Client: My target is a cytotoxin from Planococcaceae, possibly a single domain of it: MFELEITNKFKKSYKKFHKNEQKAVSEALKLLATAPPFQPSLRTKRIEGTKSTFEATPNINIRISWEYSQTAEQTLILRNCGHHHDLLRNP

The starting binder is this nanobody: QWQLVESGGGLVQAGGSLRLSCTASGFTVSNKFMGWYRQTAGNEREWVAFIYGADIIFYADSVKGRFTISRDNAKNTVYLQMNSLKPEDTAVYYCAALDPDSPDISWGQGTPVTVSS

Computed backbone of the complex, before any changes:
């Protein structure tokens, strides 16, 4: 499984969610940690306009952004989470 | 149409080596996520390794240090070098491709590997 490095930005955004939204994010992170590019239920893909920032879709309203760590072995850096429009402005 | 053809599977004794190949057509492997999965009867497909770009290479814990994924862009081919094989590595091995800009996954038909003790 991949390790998840949680950034301060991600933590702050996560805390703004209601509890049911936090649960959706947490469940999505469990799936993401197994094999991030090959999770069809999360609709993982690269964020347009970036070289290596990716998004996952826990549900229709919520997005998670991450990148692969270049320094820590088998690690995802969780960049941000938010509602769809807000995340794509601040991935 | 995206197509993936695996080859190189077979029967090998424990401690032996095999090299799997996955040749792609309809797209170029260099800018896609390319990966290997394996599956035993009655079980879900298990992720083994993937490669993307120059620097993004990852392995499942069960194969780390024994397996190496690589890519030859001129041949549009991805390889899985499997060393120090164990009976637990016995499975059908599938090549997978994912466009980083789309959530669609393409699968090959699989190549069987049997590791005898």
């Amino acid at each position: 499984m991949f390790e998840l490095e949680i950034t301060n930005k991600f933590k702050k955004s996560y805390k703004k969610f209601h509890k049911n939204e936090q649960k959706a994010v947490s469940e999505a992170l469990k799936l993401l940690a197994t094999a991030p590019p090959f999770q069809p239920s999360l609709r993982t893909k690269r964020i347009e306009g970036t070289k290596s920032t990716f998004e996952a879709t826990p549900n229709i309203n919520i997005r998670i952004s991450w990148e692969y760590s270049q320094t820590a072995e088998q690690t995802l850096i969780l960049r941000n989470c938010g509602h769809h429009h807000d995340l794509l402005r601040n991935p | 149409q995206w197509q993936l053809v695996e080859s190189g599977g077979g029967l090998v004794q424990a401690g032996g080596s095999l090299r799997l190949s996955c040749t792609a057509s309809g797209f170029t492997v260099s800018n896609k996520f390319m990966g290997w999965y394996r599956q035993t009867a009655g079980n879900e497909r298990e992720w083994v390794a993937f490669i993307y770009g120059a620097d993004i290479i990852f392995y499942a814990d069960s194969v780390k240090g024994r397996f190496t994924i690589s890519r030859d862009n001129a041949k549009n081919t991805v390889y899985l070098q499997m060393n120090s094989l164990k009976p637990e590595d016995t499975a059908v091995y599938y090549c997978a491709a994912l466009d980083p800009d789309s959530p669609d996954i393409s699968w090959g038909q699989g190549t069987p590997v049997t590791v005898s003790s």

Where do they meet?

Consultant: Mostly on the target's loops. Its Phe2, Pro37 and Phe38 join Phe54 and Tyr68, both on strands, in a hydrophobic patch covered by the binder's CDR loops and part of its framework. The binder's CDR3 also reaches a basic stretch, from target Arg43 to Arg46. Numbering is sequential along each chain, not by an antibody scheme. Every structure and binding effect here is computed rather than measured.

Client: What does changing the binder's proline 100 to aspartate do, in CDR3?

Consultant: It is predicted to weaken binding. The backbone of binder Pro100 hydrogen-bonds to that of target Arg46, whereas the aspartate variant has no reliably modelled position on the target. Proline restricts the backbone, so losing it may loosen the loop that makes this bond. The start remains our working design.

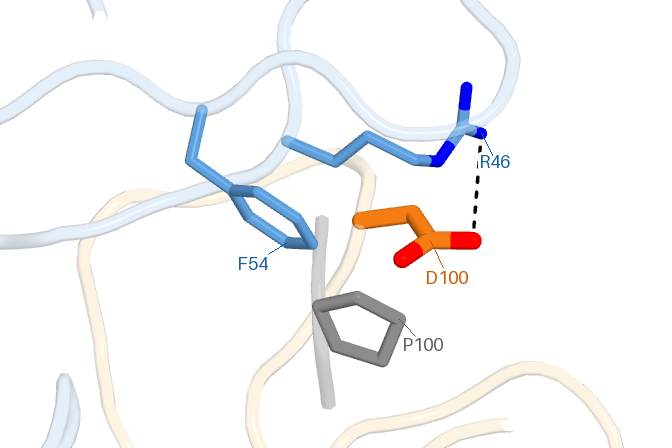
Proline 100 to aspartate, with the old side chain gray, the new one orange, and target Arg46 and Phe54 blue. Each close-up shows one of several predicted models, with close polar atoms joined by dashes; the discussion ignores those that don't recur across predictions.

Client: And phenylalanine 58 to tryptophan, in CDR2?

Consultant: That scores about level with the working design and is not kept. Either ring rests against target Phe2, Tyr68 and Gln74. Elsewhere, binder Pro100 gains contact with target Phe54, but binder Trp47 and Phe50 lose target Phe2 and Tyr68 respectively, and the salt bridge from binder Lys64 to target Glu73 goes. The larger ring seems to rearrange the interface without net benefit.

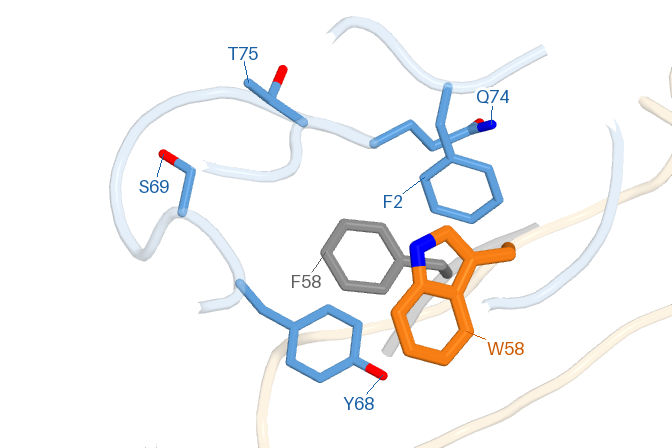
Phenylalanine 58 to tryptophan, beside target Phe2, Tyr68 and Gln74.

Client: What about phenylalanine 33 to tyrosine, in CDR1?

Consultant: It underperforms in silico. Binder Phe33 sits among target Pro37, Phe38, Phe54 and Tyr68, and with tyrosine the model cannot settle on a complex. A plausible reason is that the added hydroxyl is costly to bury in such hydrophobic surroundings.

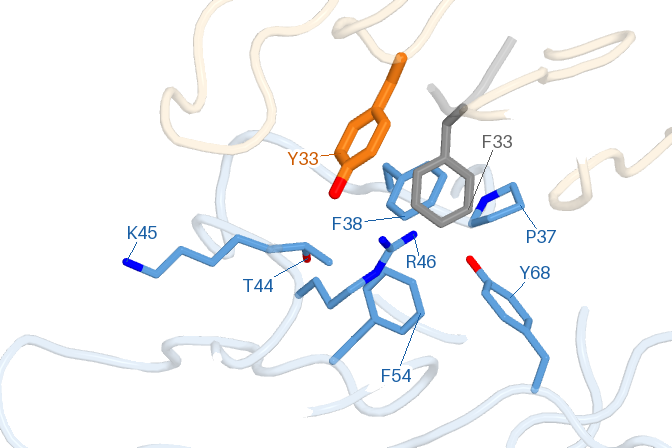
Phenylalanine 33 to tyrosine, among target residues including Pro37, Phe38, Phe54 and Tyr68.

Client: Then phenylalanine 33 to tryptophan?

Consultant: By the model, that is also less likely to bind than the working design. No dependable structure emerges to show what replaces phenylalanine's contacts. Tryptophan is still aromatic but bulkier, which suggests that the space beside target Pro37 and Phe38 is limited. Binder Phe33 stays.

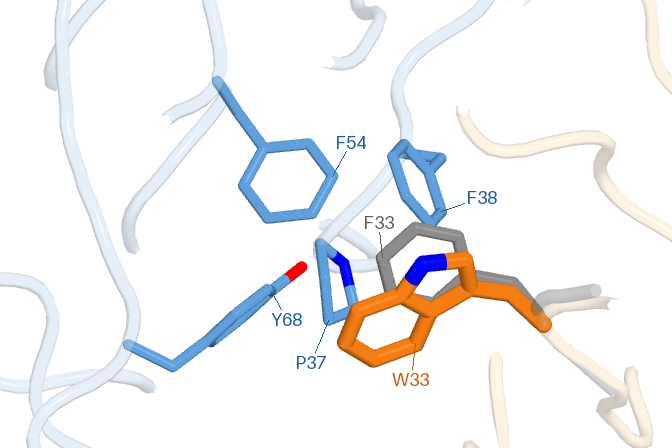
Phenylalanine 33 to tryptophan, with target Pro37, Phe38, Phe54 and Tyr68.

Client: How does glycine 35 to asparagine fare, also in CDR1?

Consultant: It scores below the working design. Binder Gly35 only grazes target Phe38, and the asparagine variant cannot be placed with confidence. Having no side chain, glycine may leave room for the target's ring, which a polar amide would crowd.

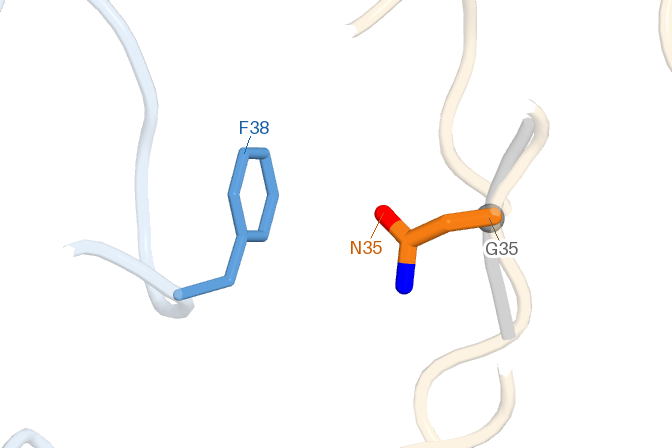
Glycine 35 to asparagine, next to target Phe38.

Client: Back in CDR3, what comes of proline 103 to serine?

Consultant: This is predicted to strengthen binding greatly, and it becomes the working design. Binder Pro103 leans on target Arg43. Serine keeps that contact, adds target Lys45, and hydrogen-bonds to the backbone of target Arg43 and Thr44. Unlike proline, it offers a hydroxyl, a backbone NH and more freedom, which may let the loop settle against this polar stretch. Those hydrogen bonds do not appear in every model, so they may be only part of the explanation.

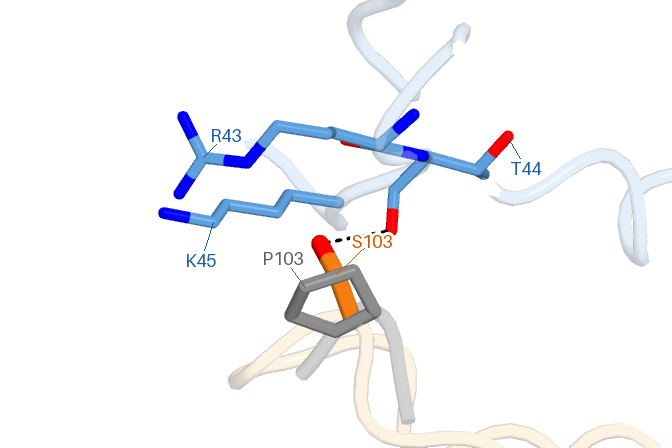
Proline 103 to serine, alongside target Arg43, Thr44 and Lys45.

Client: On that design, what does aspartate 101 to glutamate do?

Consultant: It outperforms the working design in silico and is carried forward with Ser103. Both acids form a salt bridge from CDR3 to target Arg46, so the partner is unchanged. Glutamate's extra methylene may let the charges meet with less strain.

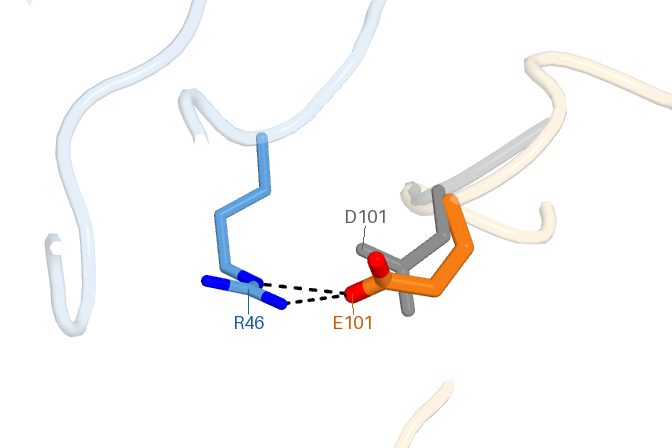
Aspartate 101 to glutamate, with target Arg46.

Client: How about leucine 98 to phenylalanine, in the same loop?

Consultant: Predicted binding weakens, so leucine stays. Binder Leu98 lies against target Pro37 and Phe38. Phenylalanine keeps Phe38 but trades Pro37 for Thr44, while binder Trp47 loses target Phe2 and binder Ile105 loses target Pro40. The larger, flat ring probably fits less well and disturbs the surrounding packing.

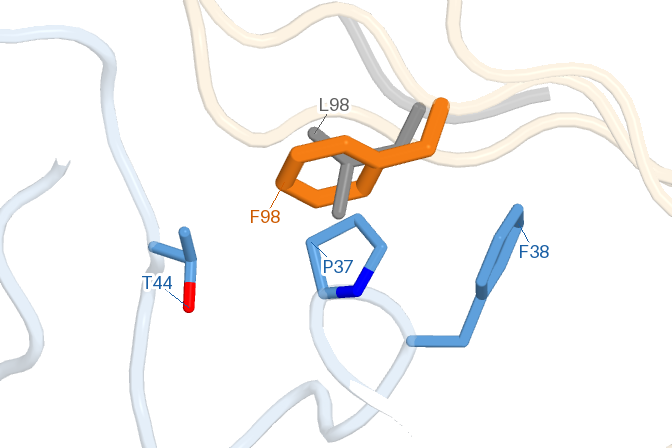
Leucine 98 to phenylalanine, near target Pro37, Phe38 and Thr44.

Client: And next door, alanine 97 to glutamate?

Consultant: That scores far below the working design. Binder Ala97 has only marginal contact with target Phe38, and glutamate leaves the arrangement of the complex uncertain. A long, charged side chain at the base of CDR3 might distort the loop or sit badly near the hydrophobic patch.

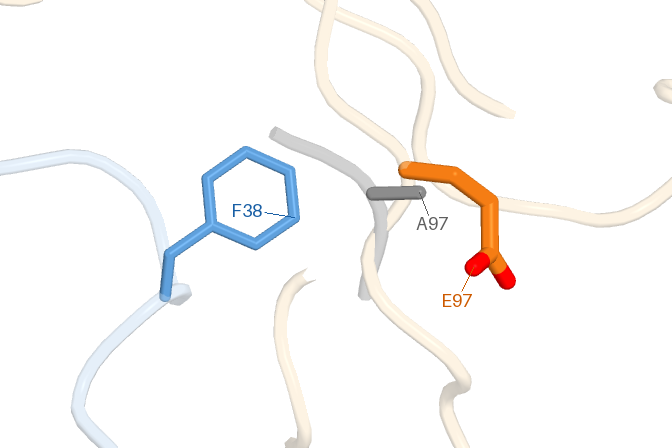
Alanine 97 to glutamate, with target Phe38.

Client: What happens in the round that changes serine 103 to tryptophan?

Consultant: The variant is much less likely to bind, by the model. In the working design, binder Ser103 nestles against target Arg43 and Lys45, but tryptophan yields no trustworthy complex. Since serine also beats proline here, the position seems to favor something small, polar and flexible.

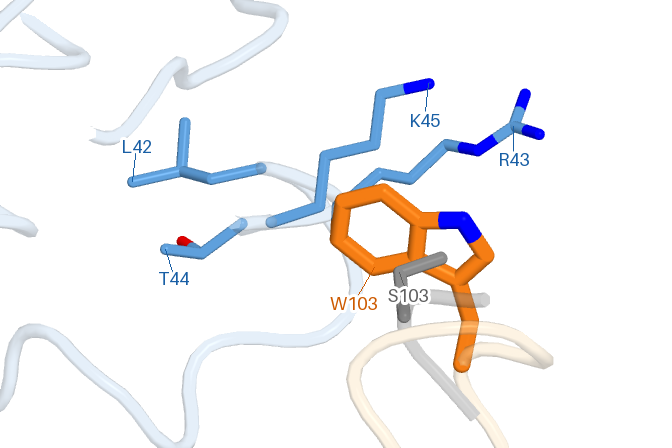
Serine 103 to tryptophan, beside target Leu42, Arg43, Thr44 and Lys45.

Client: And serine 102 to tyrosine?

Consultant: It underperforms in silico and is dropped. At this CDR3 position, serine and tyrosine alike only brush target Lys45, so the contacts do not explain the loss.

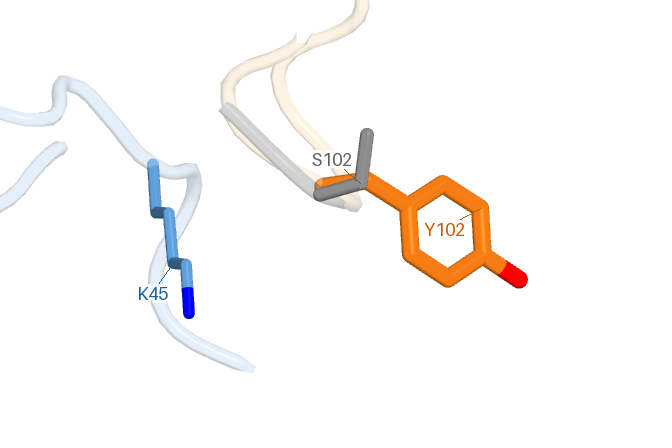
Serine 102 to tyrosine, near target Lys45.

Client: In CDR2, what is the effect of glycine 53 to threonine?

Consultant: It is predicted to strengthen binding, so Thr53 joins Glu101 and Ser103 in the working design. Neither glycine nor threonine touches the target consistently, so contacts offer no explanation. Threonine is less flexible and might steady the loop carrying binder Phe50, Ile56 and Phe58, but that is an inference.

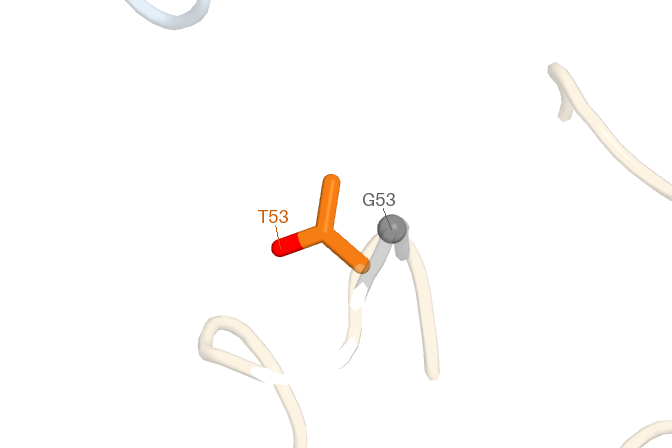
Glycine 53 to threonine, with no target residue near enough to draw.

Client: What does phenylalanine 33 to tyrosine do on this background?

Consultant: It scores far below the working design. This time there is a structure to read, and tyrosine meets the same target residues as phenylalanine: Pro37, Phe38, Phe54 and Tyr68. Binder Ser103 regains its hydrogen bonds to the backbone of target Arg43 and Thr44, while binder Trp47 loses target Ala35. Those shifts hardly explain so large a drop. Burying a hydroxyl with no hydrogen bond to the target could, and that would fit the earlier tyrosine round.

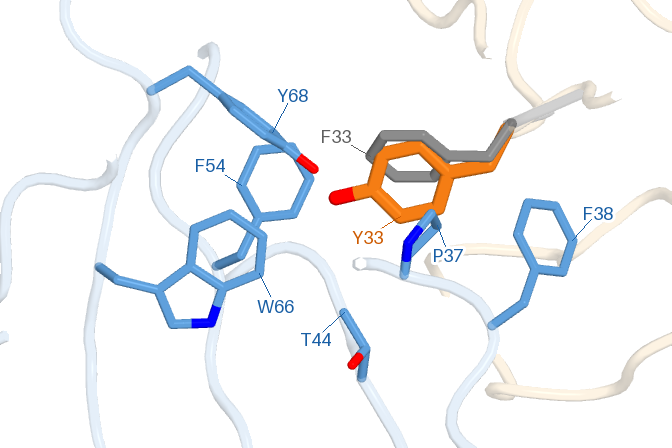
Phenylalanine 33 to tyrosine, with target residues including Pro37, Phe38, Phe54, Trp66 and Tyr68.

Client: And proline 100 to aspartate on the current working design?

Consultant: The prediction is much weaker binding. Aspartate preserves proline's backbone hydrogen bond with target Arg46, and adds both packing and a salt bridge to that residue. The contacts alone would therefore mislead you. Proline's hold on the loop shape may matter more, and an acid beside binder Glu101 could repel it or compete for the same arginine.

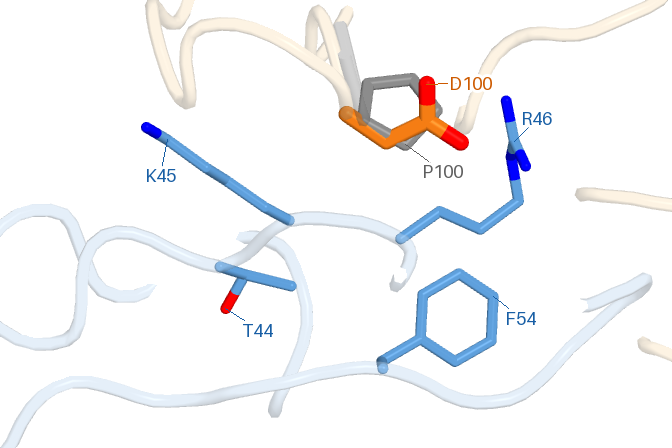
Proline 100 to aspartate, alongside target Thr44, Lys45, Arg46 and Phe54.

Client: How does leucine 98 to asparagine turn out?

Consultant: It underperforms by a wide margin in silico. Asparagine still touches target Pro37 and Phe38, and adds a hydrogen bond to the Pro37 backbone. That bond probably cannot repay the cost of stripping water from an amide and losing leucine's hydrophobic surface. Taken with the phenylalanine result, it suggests that both shape and nonpolar character matter here.

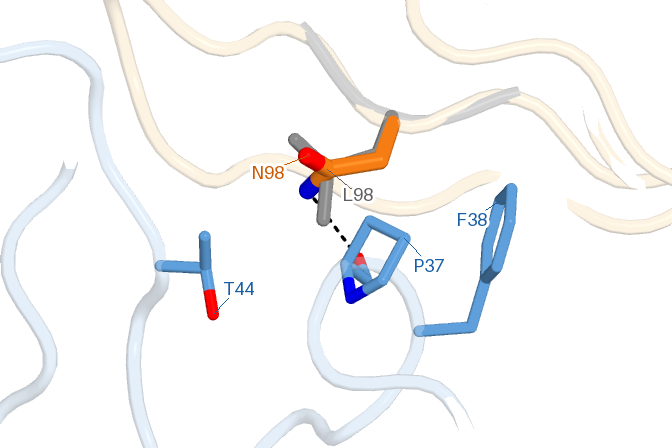
Leucine 98 to asparagine, beside target Pro37, Phe38 and Thr44.

Client: What about alanine 54 to glutamate, in CDR2?

Consultant: Predicted binding is essentially unchanged, and alanine is retained. Neither side chain makes lasting contact with the target, so the charge may simply face solvent. Elsewhere, binder Trp47 exchanges target Ala35 for Pro36.

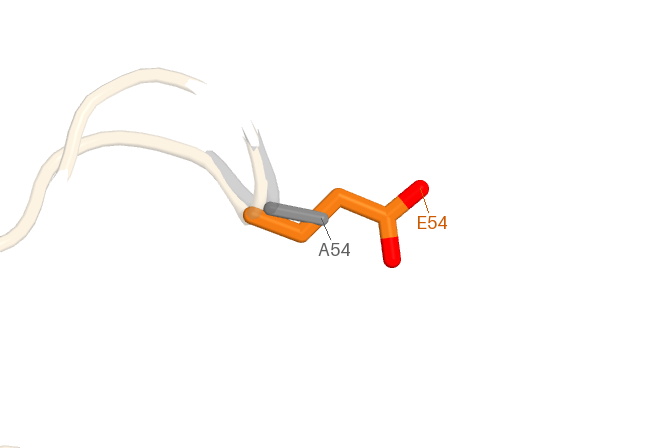
Alanine 54 to glutamate, with no target residue close enough to show.

Client: Which design comes out best overall?

Consultant: The one combining glycine 53 to threonine, aspartate 101 to glutamate and proline 103 to serine. It scores far above the start, and its interface is predicted with confidence. Its sequence is: QWQLVESGGGLVQAGGSLRLSCTASGFTVSNKFMGWYRQTAGNEREWVAFIYTADIIFYADSVKGRFTISRDNAKNTVYLQMNSLKPEDTAVYYCAALDPESSDISWGQGTPVTVSS

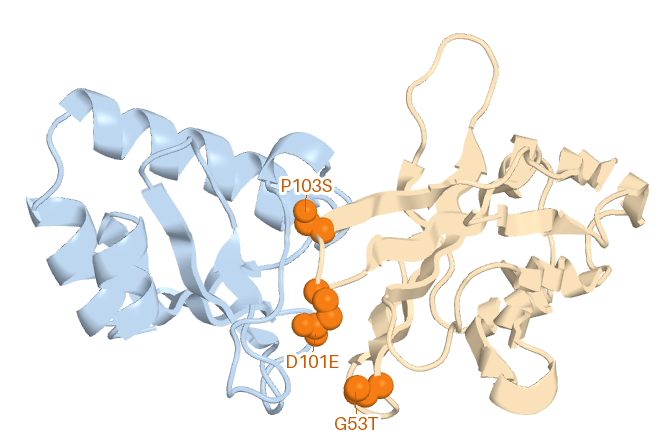
The whole final complex, with the target pale blue, the binder pale orange and the side chains that differ from the start as orange spheres.

Client: So what does this target want from a binder?

Consultant: The predictions favor a closely fitted hydrophobic face. Binder Phe33, Tyr37, Phe50, Ala96, Leu98 and Ile105 gather around target Phe38, while binder Trp47, Tyr52, Ile56 and Phe58 extend the cover across target Phe2, Phe54 and Tyr68. Among the variants compared, binder position 33 does best with phenylalanine and 98 with leucine, while 58 accepts phenylalanine or tryptophan. Positions 35 and 97 fare better left as glycine and alanine.

Along the target's basic stretch, they favor proline at binder position 100 with its backbone bond to target Arg46, glutamate at 101 for the salt bridge to that arginine, and a small serine at 103 against target Arg43 and Lys45. Away from direct contact, threonine is preferred to glycine at binder position 53.

They argue against extra bulk or polarity at binder positions 33, 35 and 98, acids at 97 and 100, and large aromatics at 102 and 103. On this target, an added hydrogen bond or salt bridge is not predicted to make up for losing a side chain that already suits its place.